The surface covered by this nanobody belongs to a 4-hydroxybenzoyl-CoA thioesterase from Alphaproteobacteria. On one side is a loop with exposed backbone, on the other a helix of mixed greasy and charged residues, with strand residues and a glutamate nearby.

Target sequence: MPRHLHPIRVYYEDTDAGGIVYHSCYLNFAERARTEMVRDLGISQQSLLQEGTAFAVRRAVVDFLRPARLDDLLTVETELCSVGGASLDLAQTIRRNDDGTELVRIEVRLGYITLSGRPTRLPAAMRDLFGTWISERQ

Starting nanobody: QVQLQESGGGLVQPGGSLRLSCAASGSGVGLLLIGWYRQPPGKQREWVATITSLGRTHYADSVKGRFAISRDNAKNTVYLQMNDLKPEDTAVYYCNAAKGPTESWGQGTQVTVSS

Predicted complex (target, then binder):
């Protein structure tokens, strides 16, 4: 399975006074990409919420390499690295489309949790579904 | 609590076809993540195919192009159409359903592919 790709256009609201993307916005772009990856696999996060569970970020490590600017077209690339009993590890890269420059590198651990915040086990079908993405990452 | 009942297993010659059914009760199949699994003799259970609540289908490499998973919401049933069966497809086939954190398994149905 190749990396999941999600397009982002940088809007004025994403930038600071100097015209570059404010660093926290990259986390929002990454979250949108993960949401669309999960949707493309066929998992409804709304249904999970109705059943009392959700994915939540447990850890993020971000390298800010080069800035994006107003009206840049970016791609968020998401790769699933591992599936645990109650967690997912992902690598996300944000690139500028016009020259392919790597702008931001993100390592994310998601936890599968109850709405009270406690870890809960991923069902077998869900773990195996995510596993299909790992087996094809090369 | 979701309950699952498989049916449709049996003895078939290599190259033949079978259709497995997984009838659900206690929830609509359109709300469930449903997978088929199999346990070959003397081996660990392995994943075969999944249909998600949004209708997306996924397959193990060993069955791609030969097996098709589908859903009939009106009959509250998920099917596994198995074509071009091979001796290595011999196993007990299990249906699994997930609804949020909750998981249910059927009792299994035997599929035997033998010349």
């Amino acid at each position: 399975m190749p990396r999941h790709l999600h397009p982002i256009r940088v809007y004025y609201e994403d930038t600071d006074a100097g015209g570059i993307v404010y660093h926290s916005c990259y986390l929002n772009f990454a979250e949108r990409a993960r949401t669309e990856m999960v949707r493309d696999l066929g998992i409804s996060q709304q249904s999970l919420l109705q059943e009392g569970t959700a994915f939540a970020v447990r850890r993020a490590v971000v390298d800010f390499l080069r800035p994006a600017r107003l009206d840049d077209l970016l791609t968020v690339e998401t790769e699933l690295c591992s599936v645990g009993g109650a967690s997912l590890d992902l690598a996300q890269t944000i690139r500028r489309n016009d020259d392919g420059t790597e702008l931001v590198r993100i390592e994310v651990r998601l936890g599968y949790i109850t709405l009270s915040g406690r870890p809960t086990r991923l069902p077998a079908a869900m773990r195996d579904l995510f596993g299909t993405w790992i087996s094809e990452r090369q | 609590q979701v309950q699952l009942q498989e049916s449709g297993g049996g003895l078939v010659q290599p190259g033949g076809s079978l259709r497995l059914s997984c009838a659900a009760s206690g929830s609509g199949v359109g709300l469930l993540l449903i997978g088929w699994y199999r346990q070959p003799p003397g081996k660990q259970r392995e994943w075969v195919a999944t249909i998600t609540s949004l209708g997306r289908t996924h397959y193990a490499d060993s069955v791609k192009g030969r097996f098709a998973i589908s859903r009939d919401n009106a009959k509250n049933t998920v099917y596994l159409q198995m074509n071009d069966l091979k001796p290595e497809d011999t196993a007990v086939y299990y249906c699994n359903a997930a609804k949020g954190p909750t998981e249910s398994w059927g009792q299994g149905t035997q599929v035997t592919v033998s010349s």

Residues are numbered sequentially along each chain, not by an antibody scheme. Nothing was assayed, and every structure and effect on binding is a model's prediction. Each design changed the template, meaning the best sequence up to that point, and was compared with it.

The first design was H58F+E103I. In CDR2, H58 hydrogen-bonded to the backbone of target L41 and lay against L41 and L129, while E103 in CDR3 touched target P123 and bonded to the A124 backbone. The pair was predicted to diminish binding sharply, and no reliable pose emerged. Both replacements lack polar side-chain groups, so lost hydrogen bonds are a plausible cause.

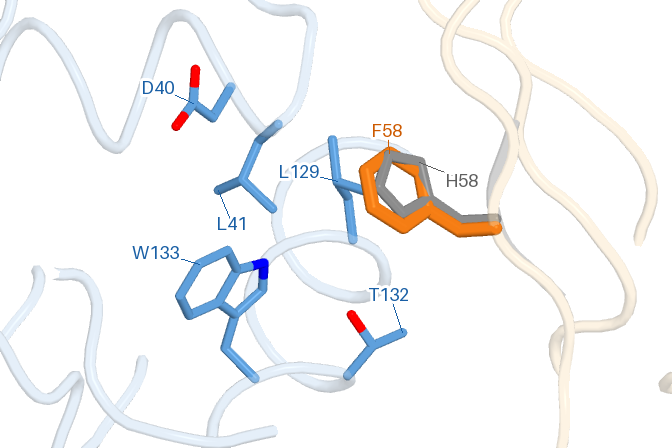
H58F laid onto the template's pose near target L41 and L129, with the old side chain gray, the new one orange and target residues blue. Only one of the repeated predictions is pictured each time, with dashes for its possible hydrogen bonds; the text counts only contacts that most of the models share.

Next came L33Y+K99Y+E103L. L33 in CDR1 rested on target A125 and M126, K99 in CDR3 formed a salt bridge with target E51, and E103 met the A124 backbone. By the model, this design was far less likely to bind. It could not be placed with confidence, leaving the blame unassigned.

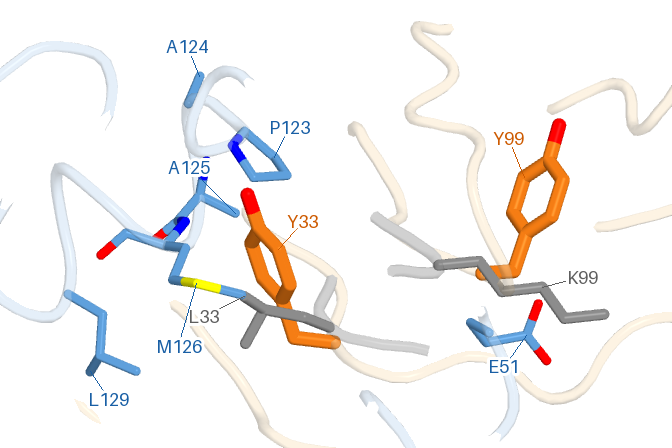
L33Y and K99Y laid onto the template's pose near target E51, A125 and M126.

S53R+G100Y+E103G altered a CDR2 serine that grazed target G42 and S44, a CDR3 glycine whose backbone bonded to target Y112, and E103 again. The modelled interaction got much weaker, with no dependable pose. All three designs so far had removed E103, suggesting that it mattered, though it was never changed alone.

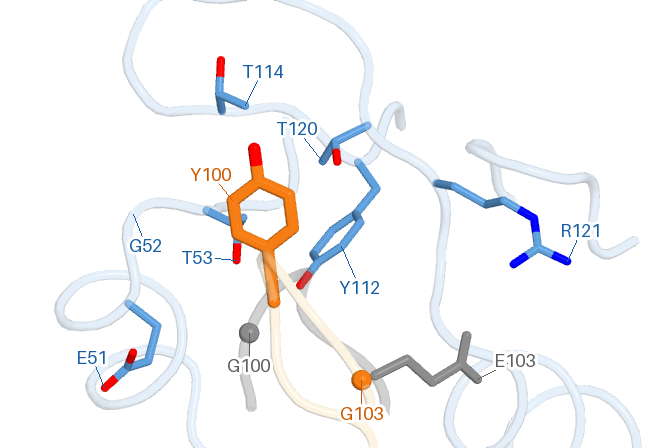
G100Y and E103G laid onto the template's pose near target E51, T53 and Y112.

L54G+H58Y stayed within CDR2. L54 lay against target G42 and S44 and shared a backbone hydrogen bond with G42, while H58 held L41. The result was computed to be unfavorable. G54 made no lasting contact, and Y58 kept the bond to L41 but, like binder R56, stopped packing against it. The K99 salt bridge also went. The grip on the target loop had probably loosened.

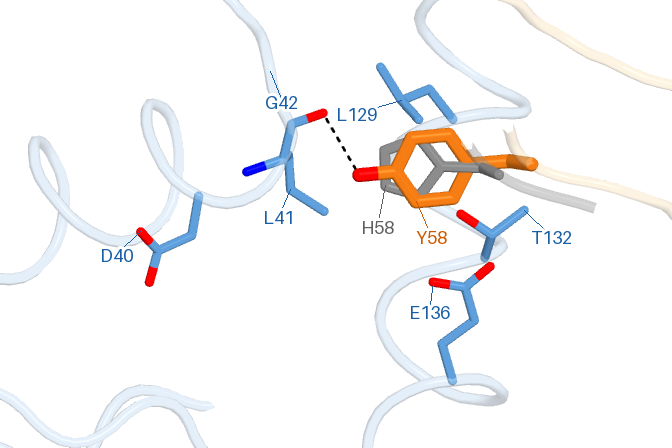
H58Y beside target L41 and L129.

In T50F+P101D, the CDR2 threonine had only brushed target A125, and the CDR3 proline sat against target T53. This pair was predicted to boost binding and became the template. F50 reached A125, D128 and L129 on the target helix, while D101 kept T53 and added a hydrogen bond to target T120. Either gain could have offset framework Y37 losing its bonds to the A124 and A125 backbone.

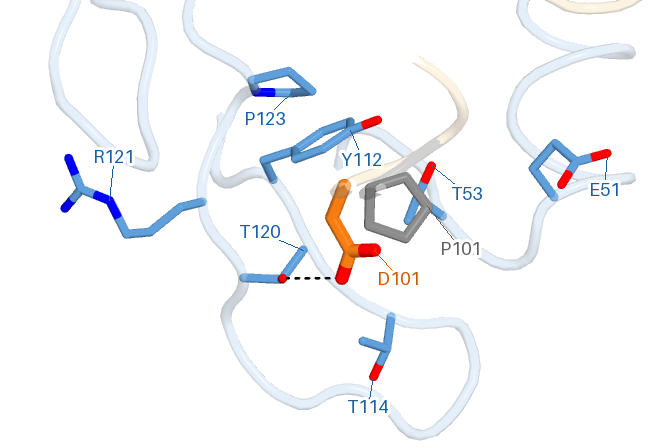
P101D near target T53 and T120.

L33F+L54D+D101P followed. L33 now touched target A125, M126 and L129, L54 covered G42, I43 and S44, and D101 bonded to T120. The modelled interaction weakened greatly. F33 kept all the leucine's partners, but D54 held only G42, P101 lost T120, and the G100 bond to Y112 disappeared. The damage therefore seemed to lie outside position 33.

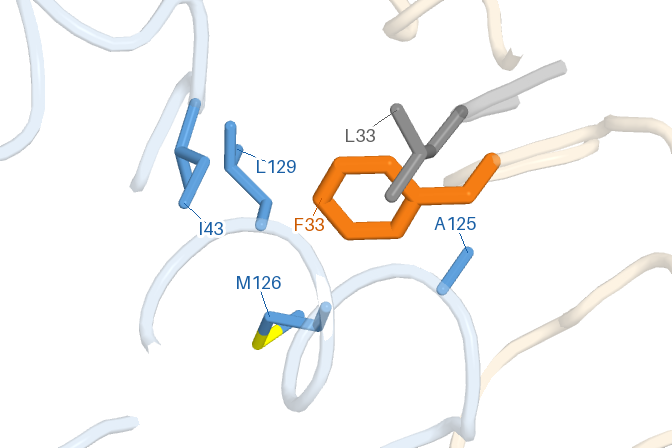
L33F facing target A125, M126 and L129.

L54G+H58Y+D101P replaced the binder's contacts with target G42 to S44, L41 and T120 together. It was much less likely to bind, by the model. G54 had no stable partner, Y58 kept only L129, and P101 only T53. Releasing the target with two loops at once probably explained the drop.

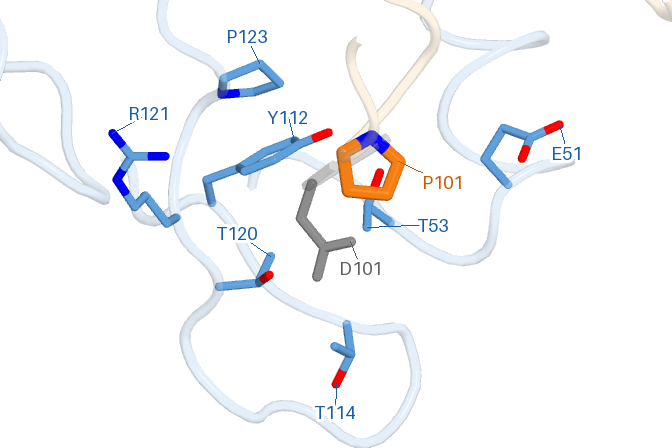
D101P near target T53 and T120.

G28A+G100D+T102I involved a CDR1 glycine with no regular contact, the glycine bonded to target Y112, and a CDR3 threonine that skimmed P123. It was computed to be strongly unfavorable. A28 and I102 found no steady partners, while D100 lost the Y112 bond and pressed against target E51. Repulsion between the two acids may have contributed.

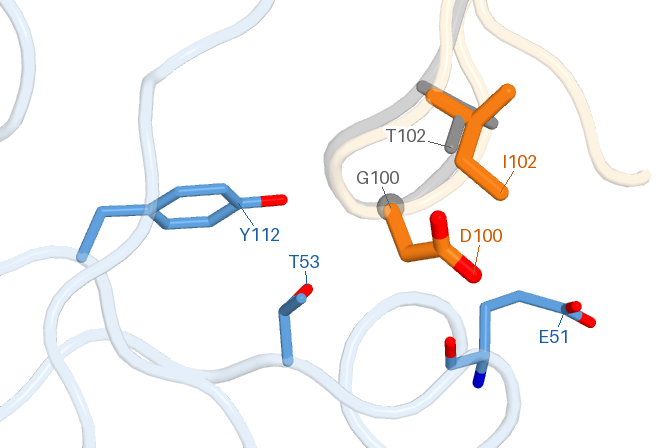
G100D and T102I with target E51, T53 and Y112.

With T52I+T102F, the changes fell on a CDR2 threonine hydrogen-bonded to the backbone of target G42 and on the marginal T102. Predicted binding fell steeply, and the pose was uncertain. Isoleucine lacks the hydroxyl and is bulkier, but the new phenylalanine could equally have been responsible.

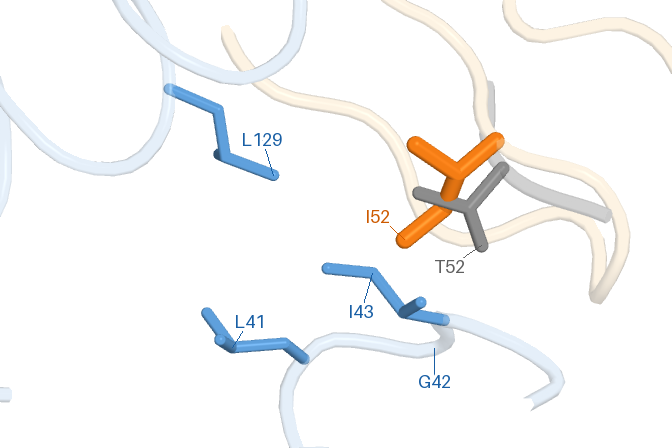
T52I beside target L41, G42 and I43.

L31T+S53Q changed two peripheral residues: L31 in CDR1 lightly touched target E51, and S53 skirted G42, S44 and S47. The modelled interaction got stronger, and both changes were carried forward. T31 had no steady contact and Q53 remained a glancing one, so the contacts did not explain the gain.

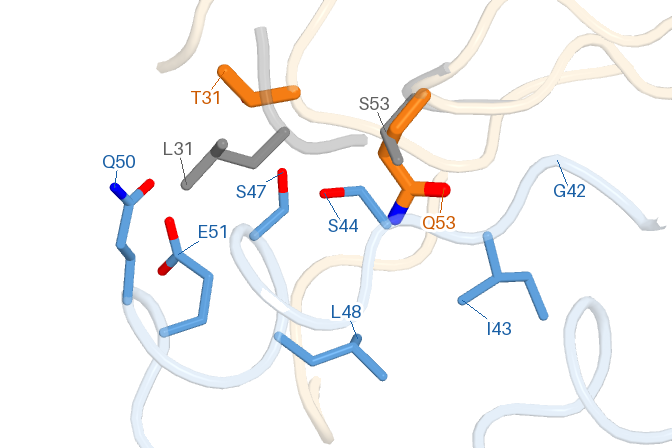
S53Q and L31T with target S44, S47 and E51.

Then came L54K+D101S. In this template L54 lay against target R39 as well as G42 to S44, and D101 touched T53 and bonded to T120. The design was predicted to diminish binding. K54 put a positive charge near R39 and lost the G42 backbone bond, while S101 kept the T120 bond but lost T53. The K99 salt bridge went too. Charge repulsion was one likely cost.

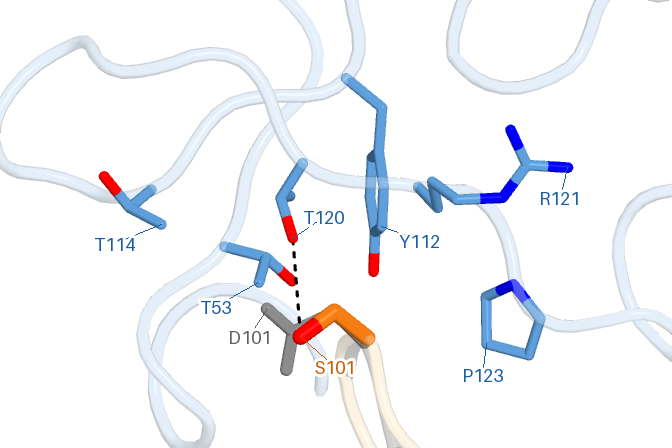
D101S near target T53 and T120.

L33W+L54K+D101F replaced the leucine on the target helix, the leucine on the target loop and the aspartate bonded to T120. By the model, binding became far less likely, and no trustworthy pose was found. Crowding from two large rings may have compounded the trouble suspected for K54.

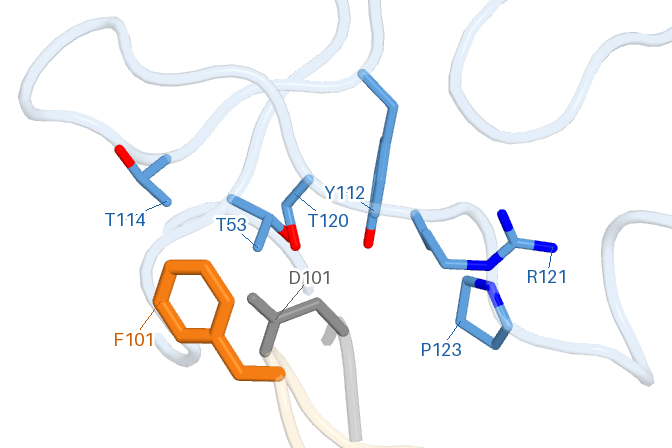
D101F with target T53, T120 and P123.

T52A+K99G removed the hydroxyl bonded to target G42 and the lysine paired with target E51. Predicted binding was essentially unchanged, and the template stayed. A52 still touched G42, G99 hardly reached E51, and new backbone bonds appeared from binder Q53 to G42 and from E103 to A125. Both original interactions seemed dispensable, perhaps because these bonds compensated.

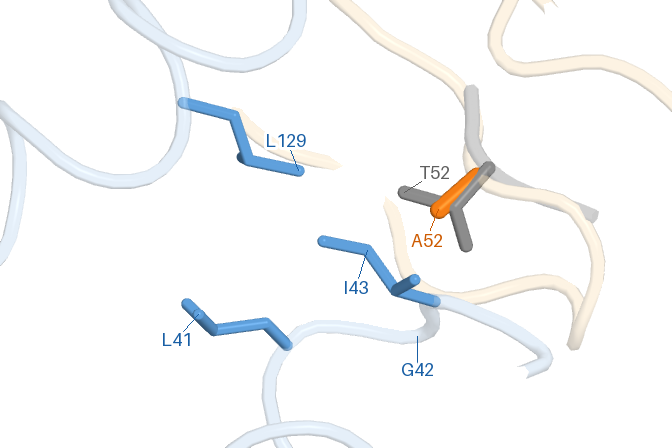
T52A beside target G42 and I43.

Q53I+L54W+G100N changed the glutamine at the edge of the target loop, the leucine lying on it and the glycine bonded to target Y112. The combination was computed to be highly unfavorable and gave no convincing pose. Extra bulk at 54 or 100 may have been hard to accommodate.

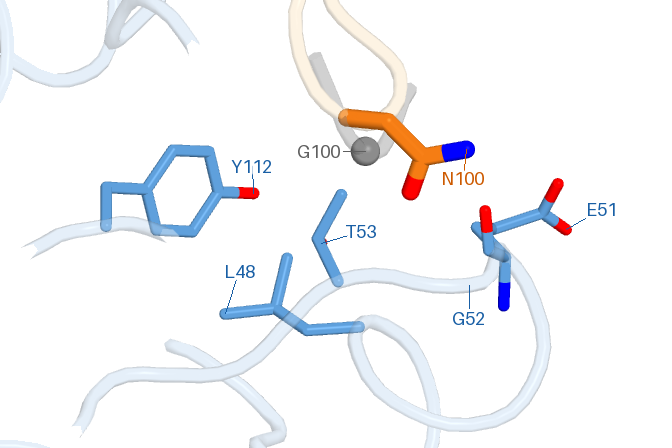
G100N laid onto the template's pose near target E51 and Y112.

L54I+G100K revisited the residues facing target G42 to S44 and Y112. The modelled interaction was much weaker. K100 kept the Y112 bond and added one to the E51 backbone, but I54 touched only G42, and binder D101 lost target T53. Isoleucine branches closer to the backbone than leucine and may have fitted poorly, or the lysine may have displaced CDR3.

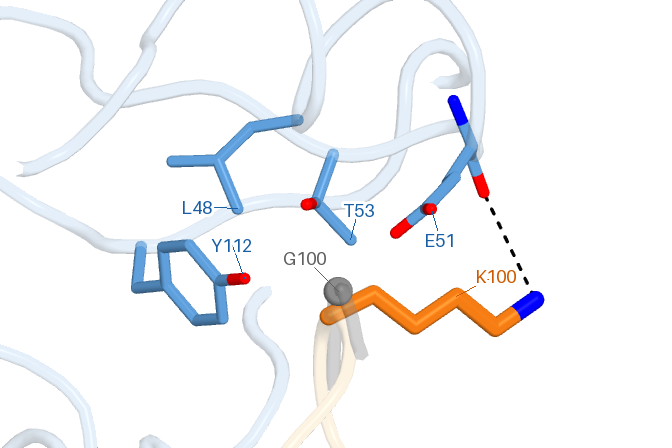
G100K near target E51 and Y112.

In Q53Y+D101A, the glutamine had lightly touched target S44 and S47, and the aspartate had held T53 and T120. This design was less likely to bind, by the model. Y53 settled against both serines, while A101 touched T120 without a hydrogen bond and lost T53. The extra packing apparently did not make up for those losses.

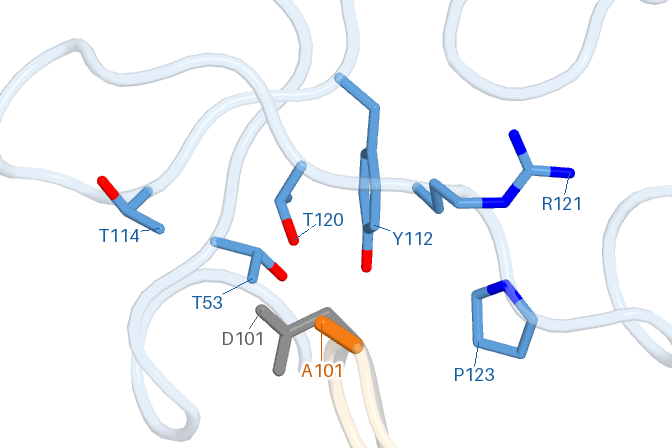
D101A near target T53 and T120.

L33F+N96Y+A98F centered on the target helix. L33 touched A125, M126 and L129, while in CDR3, N96 just reached A125 and A98 lay against P123. The trio was predicted to boost binding and was kept. F33 retained A125 and L129, F98 spanned P123, A125 and M126, and Y96 bonded to the A124 and A125 backbone. Binder Q53 and G100 gained bonds to the S44 and E51 backbones, though the K99 salt bridge was lost. The rings probably filled space that smaller residues had left open, but none was tested alone.

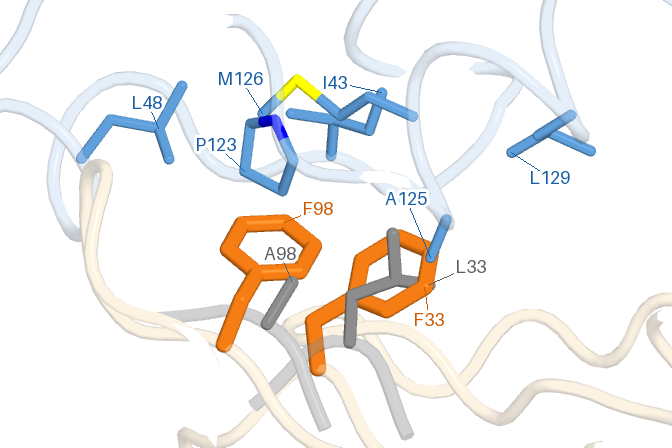
L33F and A98F with target P123, A125, M126 and L129.

That design was the best overall, carrying L31T+L33F+T50F+S53Q+N96Y+A98F+P101D. It had a confidently modelled interface and was predicted to be far more likely to bind than the start.

Final nanobody: QVQLQESGGGLVQPGGSLRLSCAASGSGVGTLFIGWYRQPPGKQREWVAFITQLGRTHYADSVKGRFAISRDNAKNTVYLQMNDLKPEDTAVYYCYAFKGDTESWGQGTQVTVSS

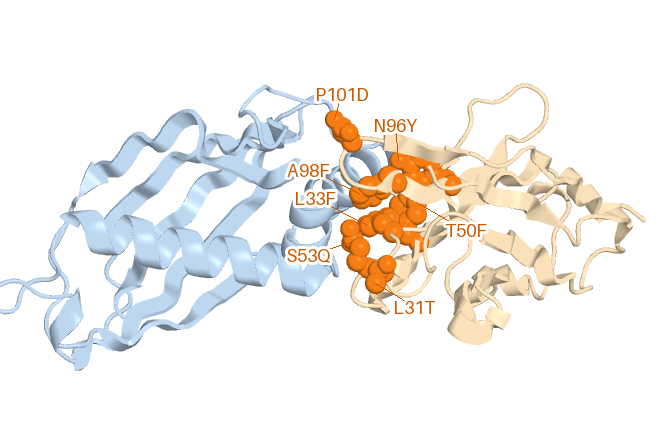
The final complex, with the target pale blue, the binder pale orange and the changed side chains as orange spheres.

For this target, the predictions favor an aromatic cover over P123 to L129, supplied by binder F33, F50, Y96 and F98 beside framework Y37 and W47. They also favor hydrogen bonds to exposed target backbone: R56 and H58 at D40 and L41, L54 at G42, and Y96 and E103 at A124. Leucine at binder position 54, glycine at 100 and aspartate at 101, reaching target T53 and T120, look worth keeping, whereas the salt bridge to E51 looks optional.

The predictions argue against positive charge near target R39, negative charge near E51, and replacing binder H58 or E103 with side chains that cannot hydrogen-bond. Because the changes always came in groups, these preferences remain inferences.